# Mutating an antibody Fv against a Rotaria RNA methyltransferase

The target is an RNA methyltransferase from Rotaria, possibly a single domain of it. The site combines helical surfaces, including a lysine- and arginine-rich stretch, with neighbouring loops, strand residues and the C-terminal tail.

Target: MQRGTGDKENFVLDNDVDLANIKTEYDTIIAFSVTKWVHLNFGDEGLKRFFKRLYRTLLPGGRLILEPQPWPSYRLKRRMTKDITDTYNRIELKPTDFVSYLLSTEVGFESCTTIATPSHMHKGFQRSMFLFIKSSNILEN

Starting Fv: VH: EVQLVESGGGLVQPGGSLRLSCAASGFTFSDSAMSWVRQAPGKGLEWVSVITAYGDTKYADSVKGRFTISRHNSKNTLYLQMNSLRAEDTAVYYCARADFGMDVWGQGTTVTVSS VL: DIVMTQSPSFLSASVGDRVTITCRASQGVISERLAWYQQKPGKAPKLLIYAASRLQSGVPSRFSGSGSGTEFTLTISSLQPEDFATYYCQQHSSSSGFTFGQGTKLEIK

Structure prediction before any mutation:
């Protein structure tokens, strides 16, 4: 399930404080075609916070289905503002790094399965979908 | 620039309690996973506990039920409350940032449990 | 939970040698959760390799890591005098906690 456009901006901006205060609510989150917009508007730090919020809002055993846009698609030649261009040039966390980042202890997903999509469905840029699992284990404390 | 500084170690009798602190600076503490690791004299590294940015905790079996990890994000401080201490808890205790492996370590604080 | 066993526990080598230390996990470990550390006497450990094969900033390129699943290796391609230390592998699975190998002491021959 993808949140609305206004909710995307609020979701990223409202989490400047403690991640521990974010409510866990969902058993499944679907994030299709949203990571590039977050990345170009808020940089690496904004995208990292976005991923951590997705993780935190999932219930134990919950699932994230992610379809990131590939790095070549980030080049928006005729519509990039100076701010977007500056952010683009500072990006260090590339889409090819997202799986490893989401599986790191900084975020916490336990596993990732690649979901194959037929190439006919995504003409132009090749796209992959990823299924991330949040552990169902209950922590003692 | 990134620094972790432990404090609160000392000599304590078996069955006693002690609280360790770790002051963090130079990074966004509230966004990182933090951990305690100990090393007994002449021995290898032993993981003790971790607390995530989300407040989730996990403990080594050897300390579960006796130790409590906690954090105070506005003070940039990590804590380890150690209760029911035993002689085998004698070690240097290290604080570490644990986001991508343990990339930042403090210099350690020594806990000695002896009668 | 996951036991990490290093081999060898002790290694004697000369400056310029290539050395390899292995780490075997009792269960599969995703590469993102595997790290290697160096520790010198009286000092805190230092991260060398994270995510099984990624070199930590400031670590010389003679260090490398490889492996997946249950078997991982740390290689020093040309041993230098400052590399004589104890080396630890570590897994940090959120479901199994964190565990270190028992260590490998590397000494001058």
């Amino acid at each position: 399930m993808q949140r609305g456009t206004g909710d995307k901006e609020n979701f990223v901006l409202d989490n400047d404080v403690d991640l521990a205060n974010i409510k866990t609510e969902y058993d499944t989150i679907i994030a299709f075609s949203v990571t590039k917009w977050v990345h170009l508007n808020f940089g690496d730090e904004g995208l990292k916070r976005f991923f951590k919020r997705l993780y935190r809002t999932l219930l134990p055993g919950g699932r994230l289905i992610l379809e990131p846009q590939p790095w070549p698609s980030y080049r928006l030649k005729r519509r990039m503002t100076k701010d977007i261009t500056d952010t683009y040039n500072r990006i260090e966390l590339k889409p090819t790094d997202f799986v490893s980042y989401l599986l790191s202890t900084e975020v916490g997903f336990e596993s990732c399965t690649t979901i194959a999509t037929p190439s006919h469905m995504h003409k132009g840029f090749q796209r992959s979908m990823f299924l991330f699992i949040k552990s169902s284990n209950i922590l003692e404390n | 620039e990134v620094q972790l500084v432990e404090s609160g170690g000392g000599l304590v009798q078996p069955g006693g309690s002690l609280r360790l602190s770790c002051a963090a600076s130079g990074f966004t503490f509230s966004d990182s996973a933090m951990s305690w690791v100990r090393q007994a004299p002449g021995k290898g590294l032993e993981w003790v506990s971790v607390i995530t940015a989300y407040g989730d905790t996990k403990y080594a079996d050897s300390v579960k039920g006796r130790f409590t990890i906690s954090r105070h994000n506005s003070k940039n401080t990590l804590y380890l409350q150690m209760n029911s201490l035993r002689a085998e808890d004698t070690a240097v205790y290290y604080c570490a940032r644990a986001d991508f492996g343990m990339d930042v370590w403090g210099q350690g604080t020594t806990v000695t449990v002896s009668s | 939970d996951i036991v990490m066993t290093q081999s060898p526990s002790f290694l004697s080598a000369s400056v310029g040698d290539r050395v390899t230390i292995t780490c075997r996990a009792s269960q599969g470990v995703i590469s993102e959760r595997l790290a290697w550390y160096q520790q010198k006497p009286g000092k805190a450990p230092k991260l060398l390799i994270y995510a099984a094969s990624r070199l930590q900033s400031g670590v010389p390129s003679r260090f490398s890591g490889s492996g997946s699943g249950t078997e991982f290796t740390l290689t020093i391609s040309s041993l230098q005098p400052e590399d004589f230390a104890t080396y630890y592998c570590q897994q940090h699975s959120s479901s199994s906690g964190f565990t270190f190998g028992q260590g490998t002491k590397l000494e001058i021959k």

All structures and binding outcomes here came from calculation, not experiment. Numbering is sequential along each chain. Antibody residues are marked VH or VL, and unmarked residues belong to the target. Each trial mutated the baseline, the best design so far, at several positions at once, so individual effects can only be inferred.

Trial 1. With VH p.Gly55Lys, VH p.Asp99Glu and VL p.Ser94Thr, computed binding went up. In CDR-H3, VH Glu99 formed a salt bridge with Lys48 and packed against Tyr101, both new contacts. It stayed near the like-charged Glu106 and kept a backbone hydrogen bond with Thr105, but lost the one with Glu106. Its extra methylene probably supplied the reach to Lys48. In CDR-H2, VH Lys55 rested on Ala20, which glycine had only grazed. In CDR-L3, VL Thr94 exchanged a hydrogen bond to Glu110 for contact with Gly108. This became the baseline.

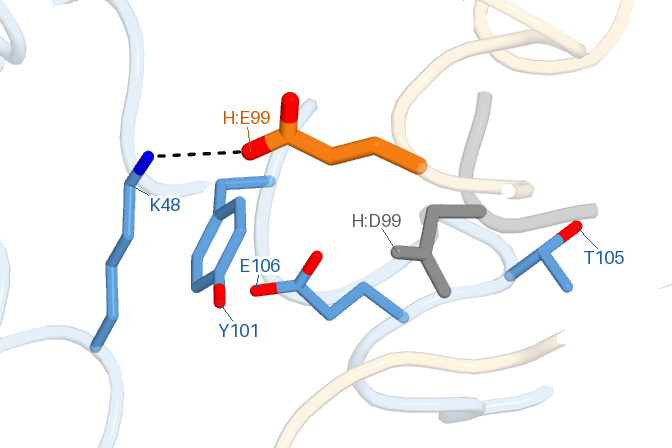
VH p.Asp99Glu with Lys48, Tyr101, Thr105 and Glu106, showing the old side chain in gray, the new in orange and target residues in blue. Each close-up shows one of several predicted models, with close polar atoms joined by dashes; some don't hold up in repeat predictions, and the text doesn't count them.

Trial 2. VH p.Glu99Asp and VL p.Phe98Leu were strongly disfavored by the calculation. VH Asp99 lost the Lys48 salt bridge, the packing and the Thr105 backbone bond, yet remained close to Glu106, apparently keeping the repulsion without the compensation. The smaller VL Leu98 hardly reached Thr105, where phenylalanine had packed. New CDR-H2 contacts did not make up the difference, and the baseline stood.

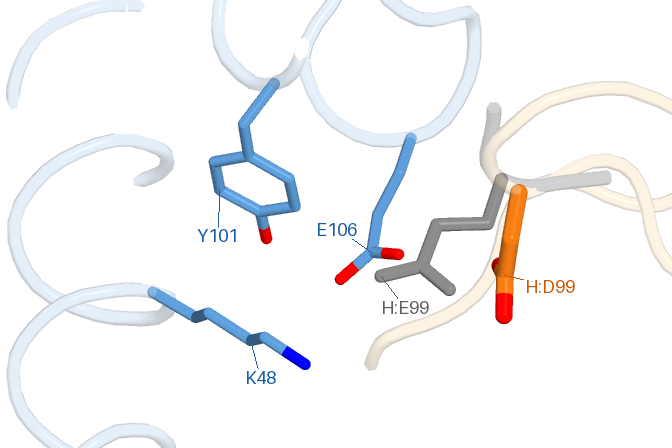
VH p.Glu99Asp with Lys48, Tyr101 and Glu106.

Trial 3. The calculation favored VH p.Tyr54Phe with VH p.Asp56Glu, both in CDR-H2. VH Phe54 gave up tyrosine's hydrogen bond to the Val107 backbone, but still lay against Lys52, Tyr55, Arg56 and Val107 and added Leu19. Aliphatic side chains and the stems of basic residues make suitable surroundings for a nonpolar ring. The longer VH Glu56 kept contact with Ile138 and reached Tyr55, packing against it and forming a hydrogen bond. Backbone bonds to Leu139 and Asn141 also appeared, suggesting a better fit to the tail. Both mutations were carried forward.

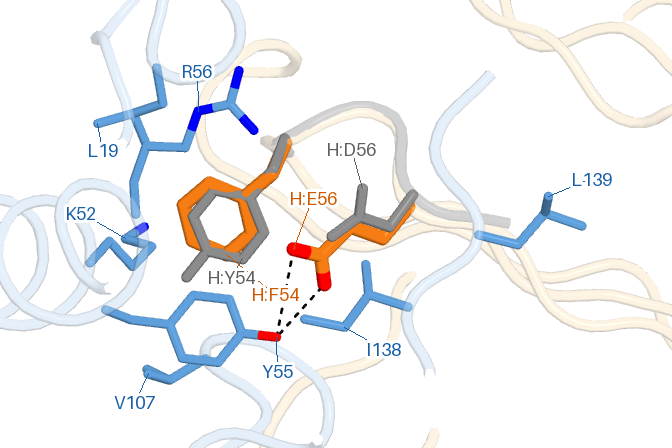
VH p.Tyr54Phe and VH p.Asp56Glu with Leu19, Lys52, Tyr55, Arg56, Val107, Ile138 and Leu139.

Trial 4. VH p.Thr52Glu, VH p.Glu99Arg and VL p.Arg54Glu sent computed binding sharply down. The complex could not be modelled reliably, so only the old contacts offer clues. VH Glu99 had paired with Lys48, and VL Arg54, in CDR-L2, with Asp97. Reversing both charges plausibly turned attraction into repulsion. VH Thr52 had only brushed Thr105. The baseline was retained.

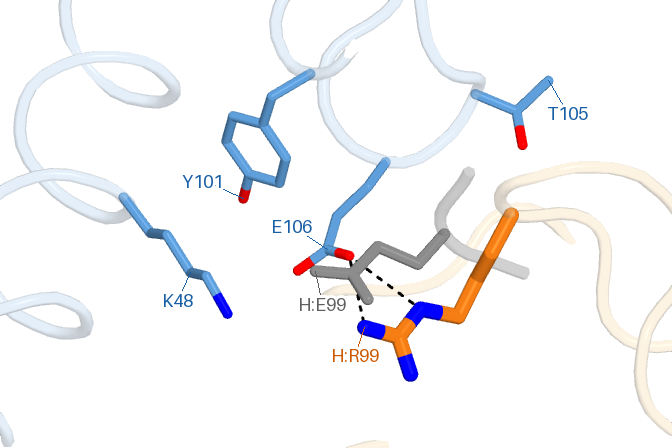
VH p.Glu99Arg with Lys48, Tyr101, Thr105 and Glu106.

Trial 5. After VH p.Asp31Ser, VH p.Val50Gly and VH p.Glu56Leu, computed binding fell steeply. No dependable placement emerged. Serine could not reproduce the salt bridge from VH Asp31, in CDR-H1, to Arg49, nor leucine the hydrogen bond from VH Glu56 to Tyr55. VH Val50 had made little contact, though glycine may have loosened the local structure. None was kept.

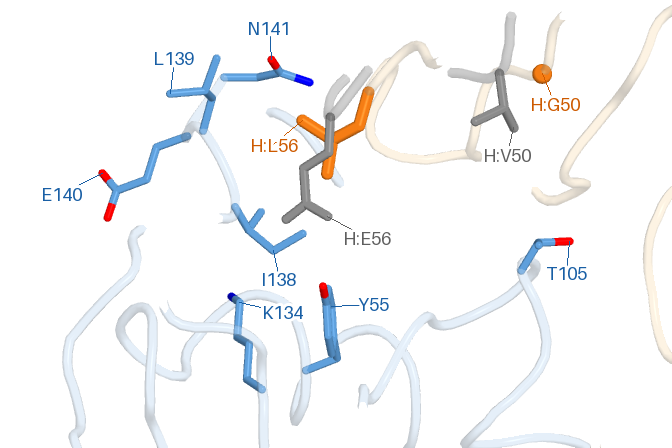
VH p.Glu56Leu and VH p.Val50Gly with Tyr55, Thr105, Lys134 and the Ile138–Asn141 tail.

Trial 6. The combination of VH p.Ser30Thr, VH p.Phe100Gly and VL p.Arg54Ser was heavily disfavored by the calculation. Its binding mode was uncertain. Glycine removed the CDR-H3 ring that had lain against Ser100 and Tyr101, and serine removed the charge paired with Asp97. Either loss seems a likelier cause than the mutation of VH Ser30, which had no consistent target contact. The baseline held.

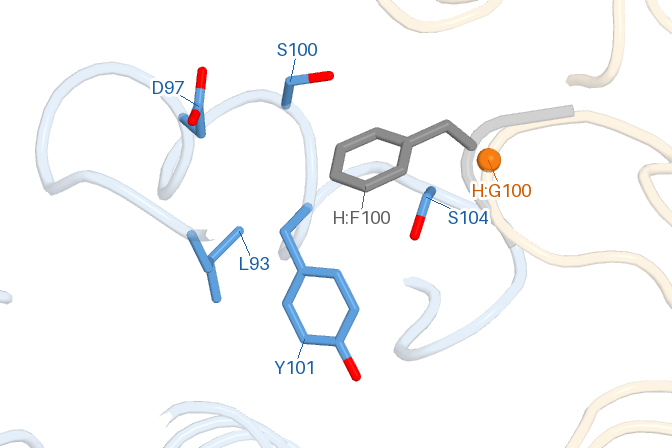
VH p.Phe100Gly with Leu93, Asp97, Ser100, Tyr101 and Ser104.

Trial 7. VH p.Phe54Tyr, VH p.Lys55Gly and VL p.Arg54Ser lowered computed binding greatly. The Fv could not be placed with confidence. Both VH mutations restored starting residues, one adding back a hydroxyl and the other removing the side chain on Ala20. Because the starting design had accommodated both, suspicion falls partly on the loss of VL Arg54's bridge to Asp97. The variant was discarded.

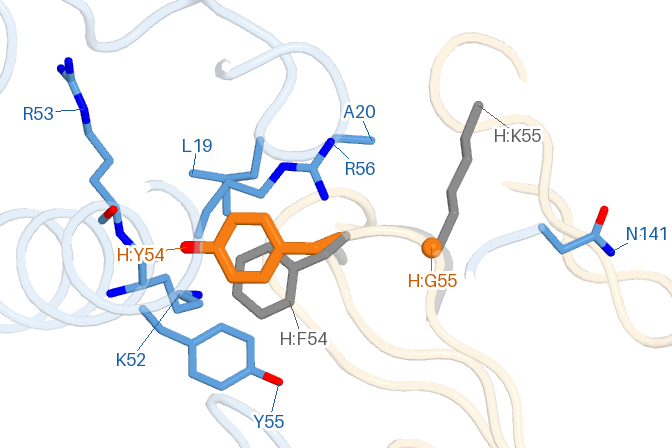
VH p.Phe54Tyr and VH p.Lys55Gly, overlaid on the baseline complex, with Leu19, Ala20, Lys52, Arg53, Tyr55, Arg56 and Asn141.

Trial 8. Pairing VH p.Glu56Leu with VL p.Glu32Gly brought a large drop in computed binding. The modelled arrangement was unreliable. Leucine again removed the hydrogen-bond partner for Tyr55, while glycine stripped CDR-L1 of a side chain that had rested on Ser100 and Leu103. Both sides of the interface may have suffered, and the baseline remained.

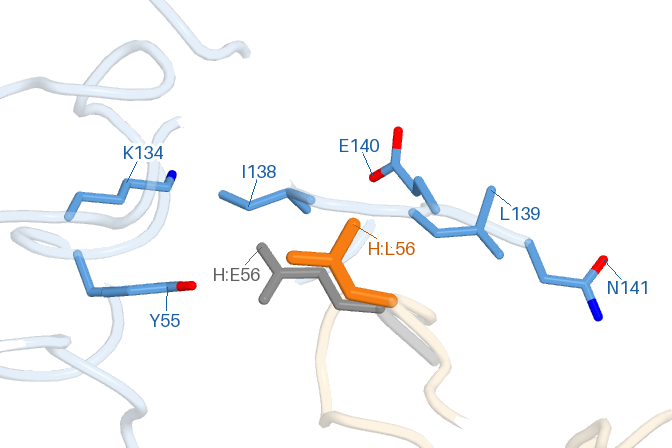
VH p.Glu56Leu, overlaid on the baseline complex, with Tyr55, Lys134 and the Ile138–Asn141 tail.

Trial 9. The calculation strongly disfavored VH p.Tyr59Ile, VH p.Phe100Val and VL p.Thr94Glu. VH Val100 touched Tyr101 and Ser104 but no longer Ser100, and probably covered less surface than the ring. VL Glu94 added contact with Ser135 while lying against Glu110, a potentially awkward pairing of acids. VH Ile59 lost only a marginal contact with Asn141. These mutations were dropped.

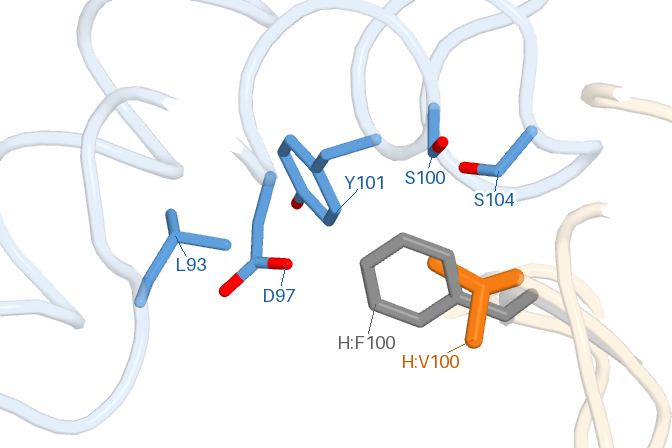
VH p.Phe100Val with Leu93, Asp97, Ser100, Tyr101 and Ser104.

Trial 10. Computed binding went far down with VH p.Phe54Leu, VH p.Thr57Gln and VH p.Ala98Arg. No trustworthy complex resulted. Leucine may have been unable to span the ring's patch from Leu19 to Val107, and arginine may have crowded Thr105, which VH Ala98 had touched. The effect of glutamine beside the tail could not be judged. The baseline was unchanged.

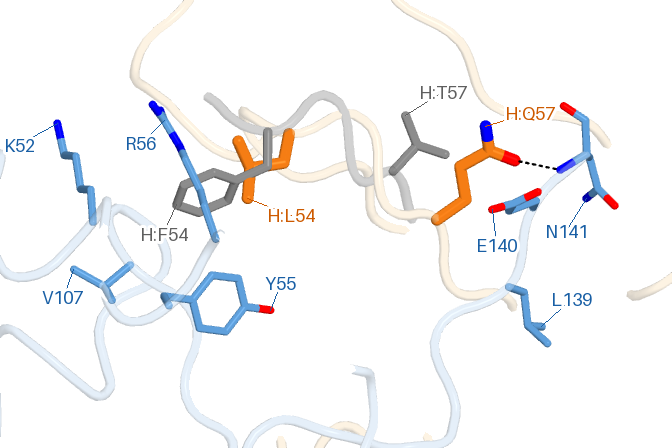
VH p.Phe54Leu and VH p.Thr57Gln with Lys52, Tyr55, Arg56, Val107, Leu139, Glu140 and Asn141.

Trial 11. VH p.Thr57Phe and VH p.Ala98Asp raised computed binding. VH Phe57 preserved the backbone hydrogen bond with Leu139 and extended its packing from Asn141 to Leu139 and Glu140. The broad ring probably gave the tail more surface to lie on. VH Asp98 touched Thr105 as alanine had, so the contacts do not reveal its contribution. This variant became the baseline.

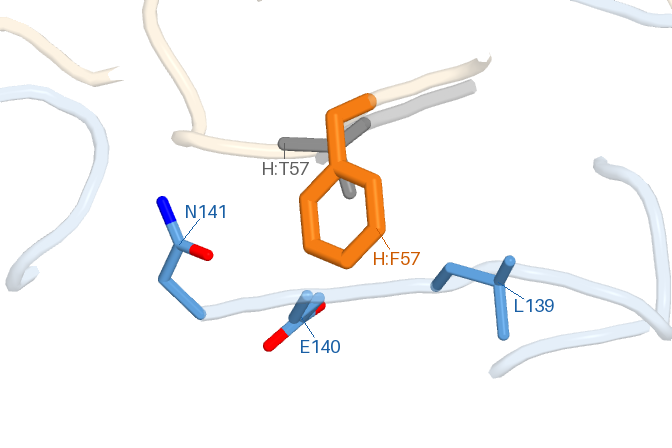
VH p.Thr57Phe with Leu139, Glu140 and Asn141.

Trial 12. Introducing VH p.Glu56Ser, VH p.Asp98Lys and VL p.Ile30Tyr cut computed binding severely. The new contacts could not be determined. Serine removed an acid near Glu140, but was probably too short to reach Tyr55. Lysine put a long, positive side chain beside Thr105, and tyrosine added bulk where VL Ile30 had just skimmed Leu103. Nothing was carried forward.

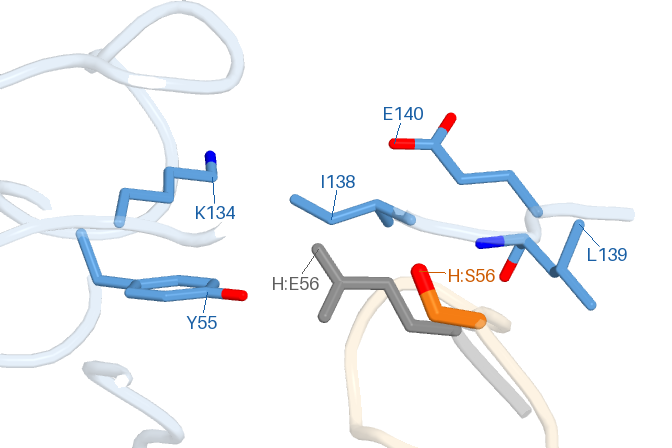
VH p.Glu56Ser, overlaid on the baseline complex, with Tyr55, Lys134, Ile138, Leu139 and Glu140.

Trial 13. VH p.Ser32Gly, VH p.Glu56Lys and VL p.Thr94Asn were disfavored by the calculation. VH Lys56 lost the Tyr55 and Ile138 contacts and sat near the like-charged Arg56. Backbone bonds to Leu139 and Asn141 disappeared, as did VH Phe54's contact with Val107. These losses apparently outweighed new hydrogen bonds from VL Asn94 to Gly108 and Glu110 and a salt bridge between VH Lys55 and Asp18. VH Gly32, like serine, scarcely met Glu106. The baseline stayed.

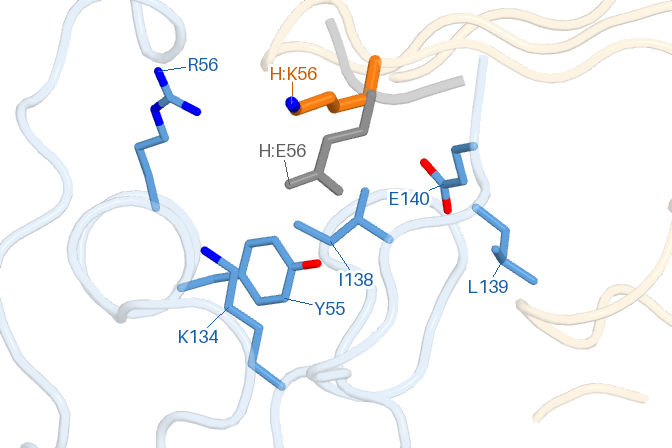
VH p.Glu56Lys with Tyr55, Arg56, Lys134, Ile138, Leu139 and Glu140.

Trial 14. For VH p.Ala33Asn with VL p.Arg33Val, computed binding was much lower. The calculation found no convincing orientation. VL Arg33 had hydrogen-bonded to the backbones of Phe109 and Glu110, which valine's side chain cannot do. Asparagine may also have been too large where VH Ala33 met Thr105. Neither was adopted.

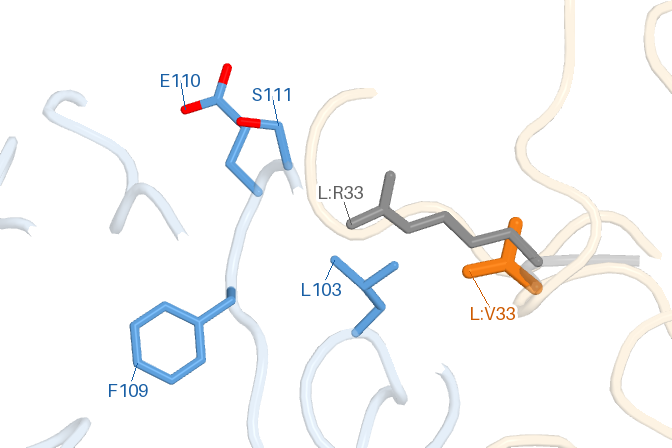
VL p.Arg33Val, overlaid on the baseline complex, with Leu103, Phe109, Glu110 and Ser111.

Trial 15. VH p.Glu56Arg and VH p.Asp98Ser drove computed binding far down. VH Arg56 packed against Ile138 and Leu139 but left Tyr55, while VH Ser98 still touched Thr105. As with lysine at VH position 56, the Asp18 salt bridge appeared and the backbone bonds to Leu139 and Asn141 vanished. The repetition suggests that a basic residue here unsettled the fit to the tail. The baseline was kept.

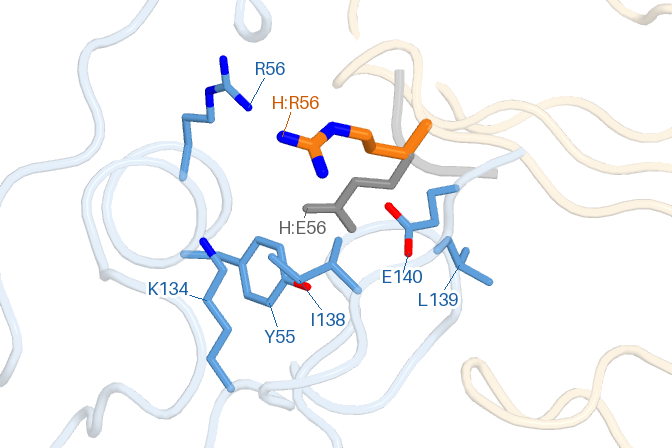
VH p.Glu56Arg with Tyr55, Arg56, Lys134, Ile138, Leu139 and Glu140.

The best design came from trial 11, with a confidently modelled interface and computed binding far above the start. It carried VH p.Tyr54Phe, VH p.Gly55Lys, VH p.Asp56Glu, VH p.Thr57Phe, VH p.Ala98Asp, VH p.Asp99Glu and VL p.Ser94Thr.

Final Fv: VH: EVQLVESGGGLVQPGGSLRLSCAASGFTFSDSAMSWVRQAPGKGLEWVSVITAFKEFKYADSVKGRFTISRHNSKNTLYLQMNSLRAEDTAVYYCARDEFGMDVWGQGTTVTVSS VL: DIVMTQSPSFLSASVGDRVTITCRASQGVISERLAWYQQKPGKAPKLLIYAASRLQSGVPSRFSGSGSGTEFTLTISSLQPEDFATYYCQQHSTSSGFTFGQGTKLEIK

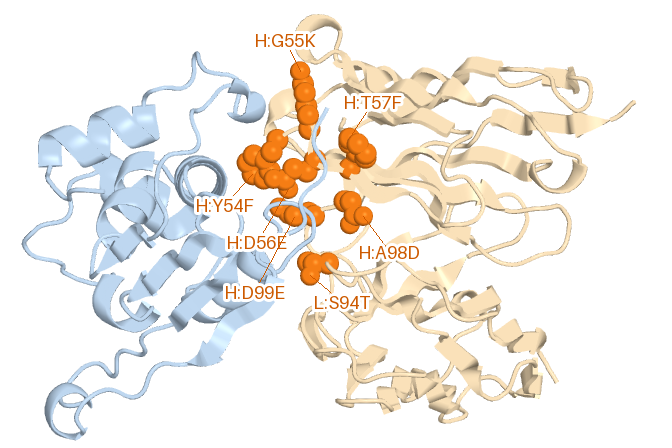
The final complex, with the target pale blue, the Fv pale orange and side chains that differ from the start as orange spheres.

For this target, the predictions favor aromatic rings at VH 54 against the Leu19–Val107 patch, VH 57 along the tail, VH 100 against Tyr101 and VL 98 against Thr105. They favor glutamate at VH 99 to reach Lys48 and at VH 56 to reach Tyr55. VH Asp31 and VL Arg54 supply complementary charges for Arg49 and Asp97, and VL Arg33 bonds to the Phe109–Glu110 backbone.

Although no mutation was tested alone, the predictions argue against shrinking those rings, removing or reversing those charges, and placing long basic side chains at VH 56 or VH 98.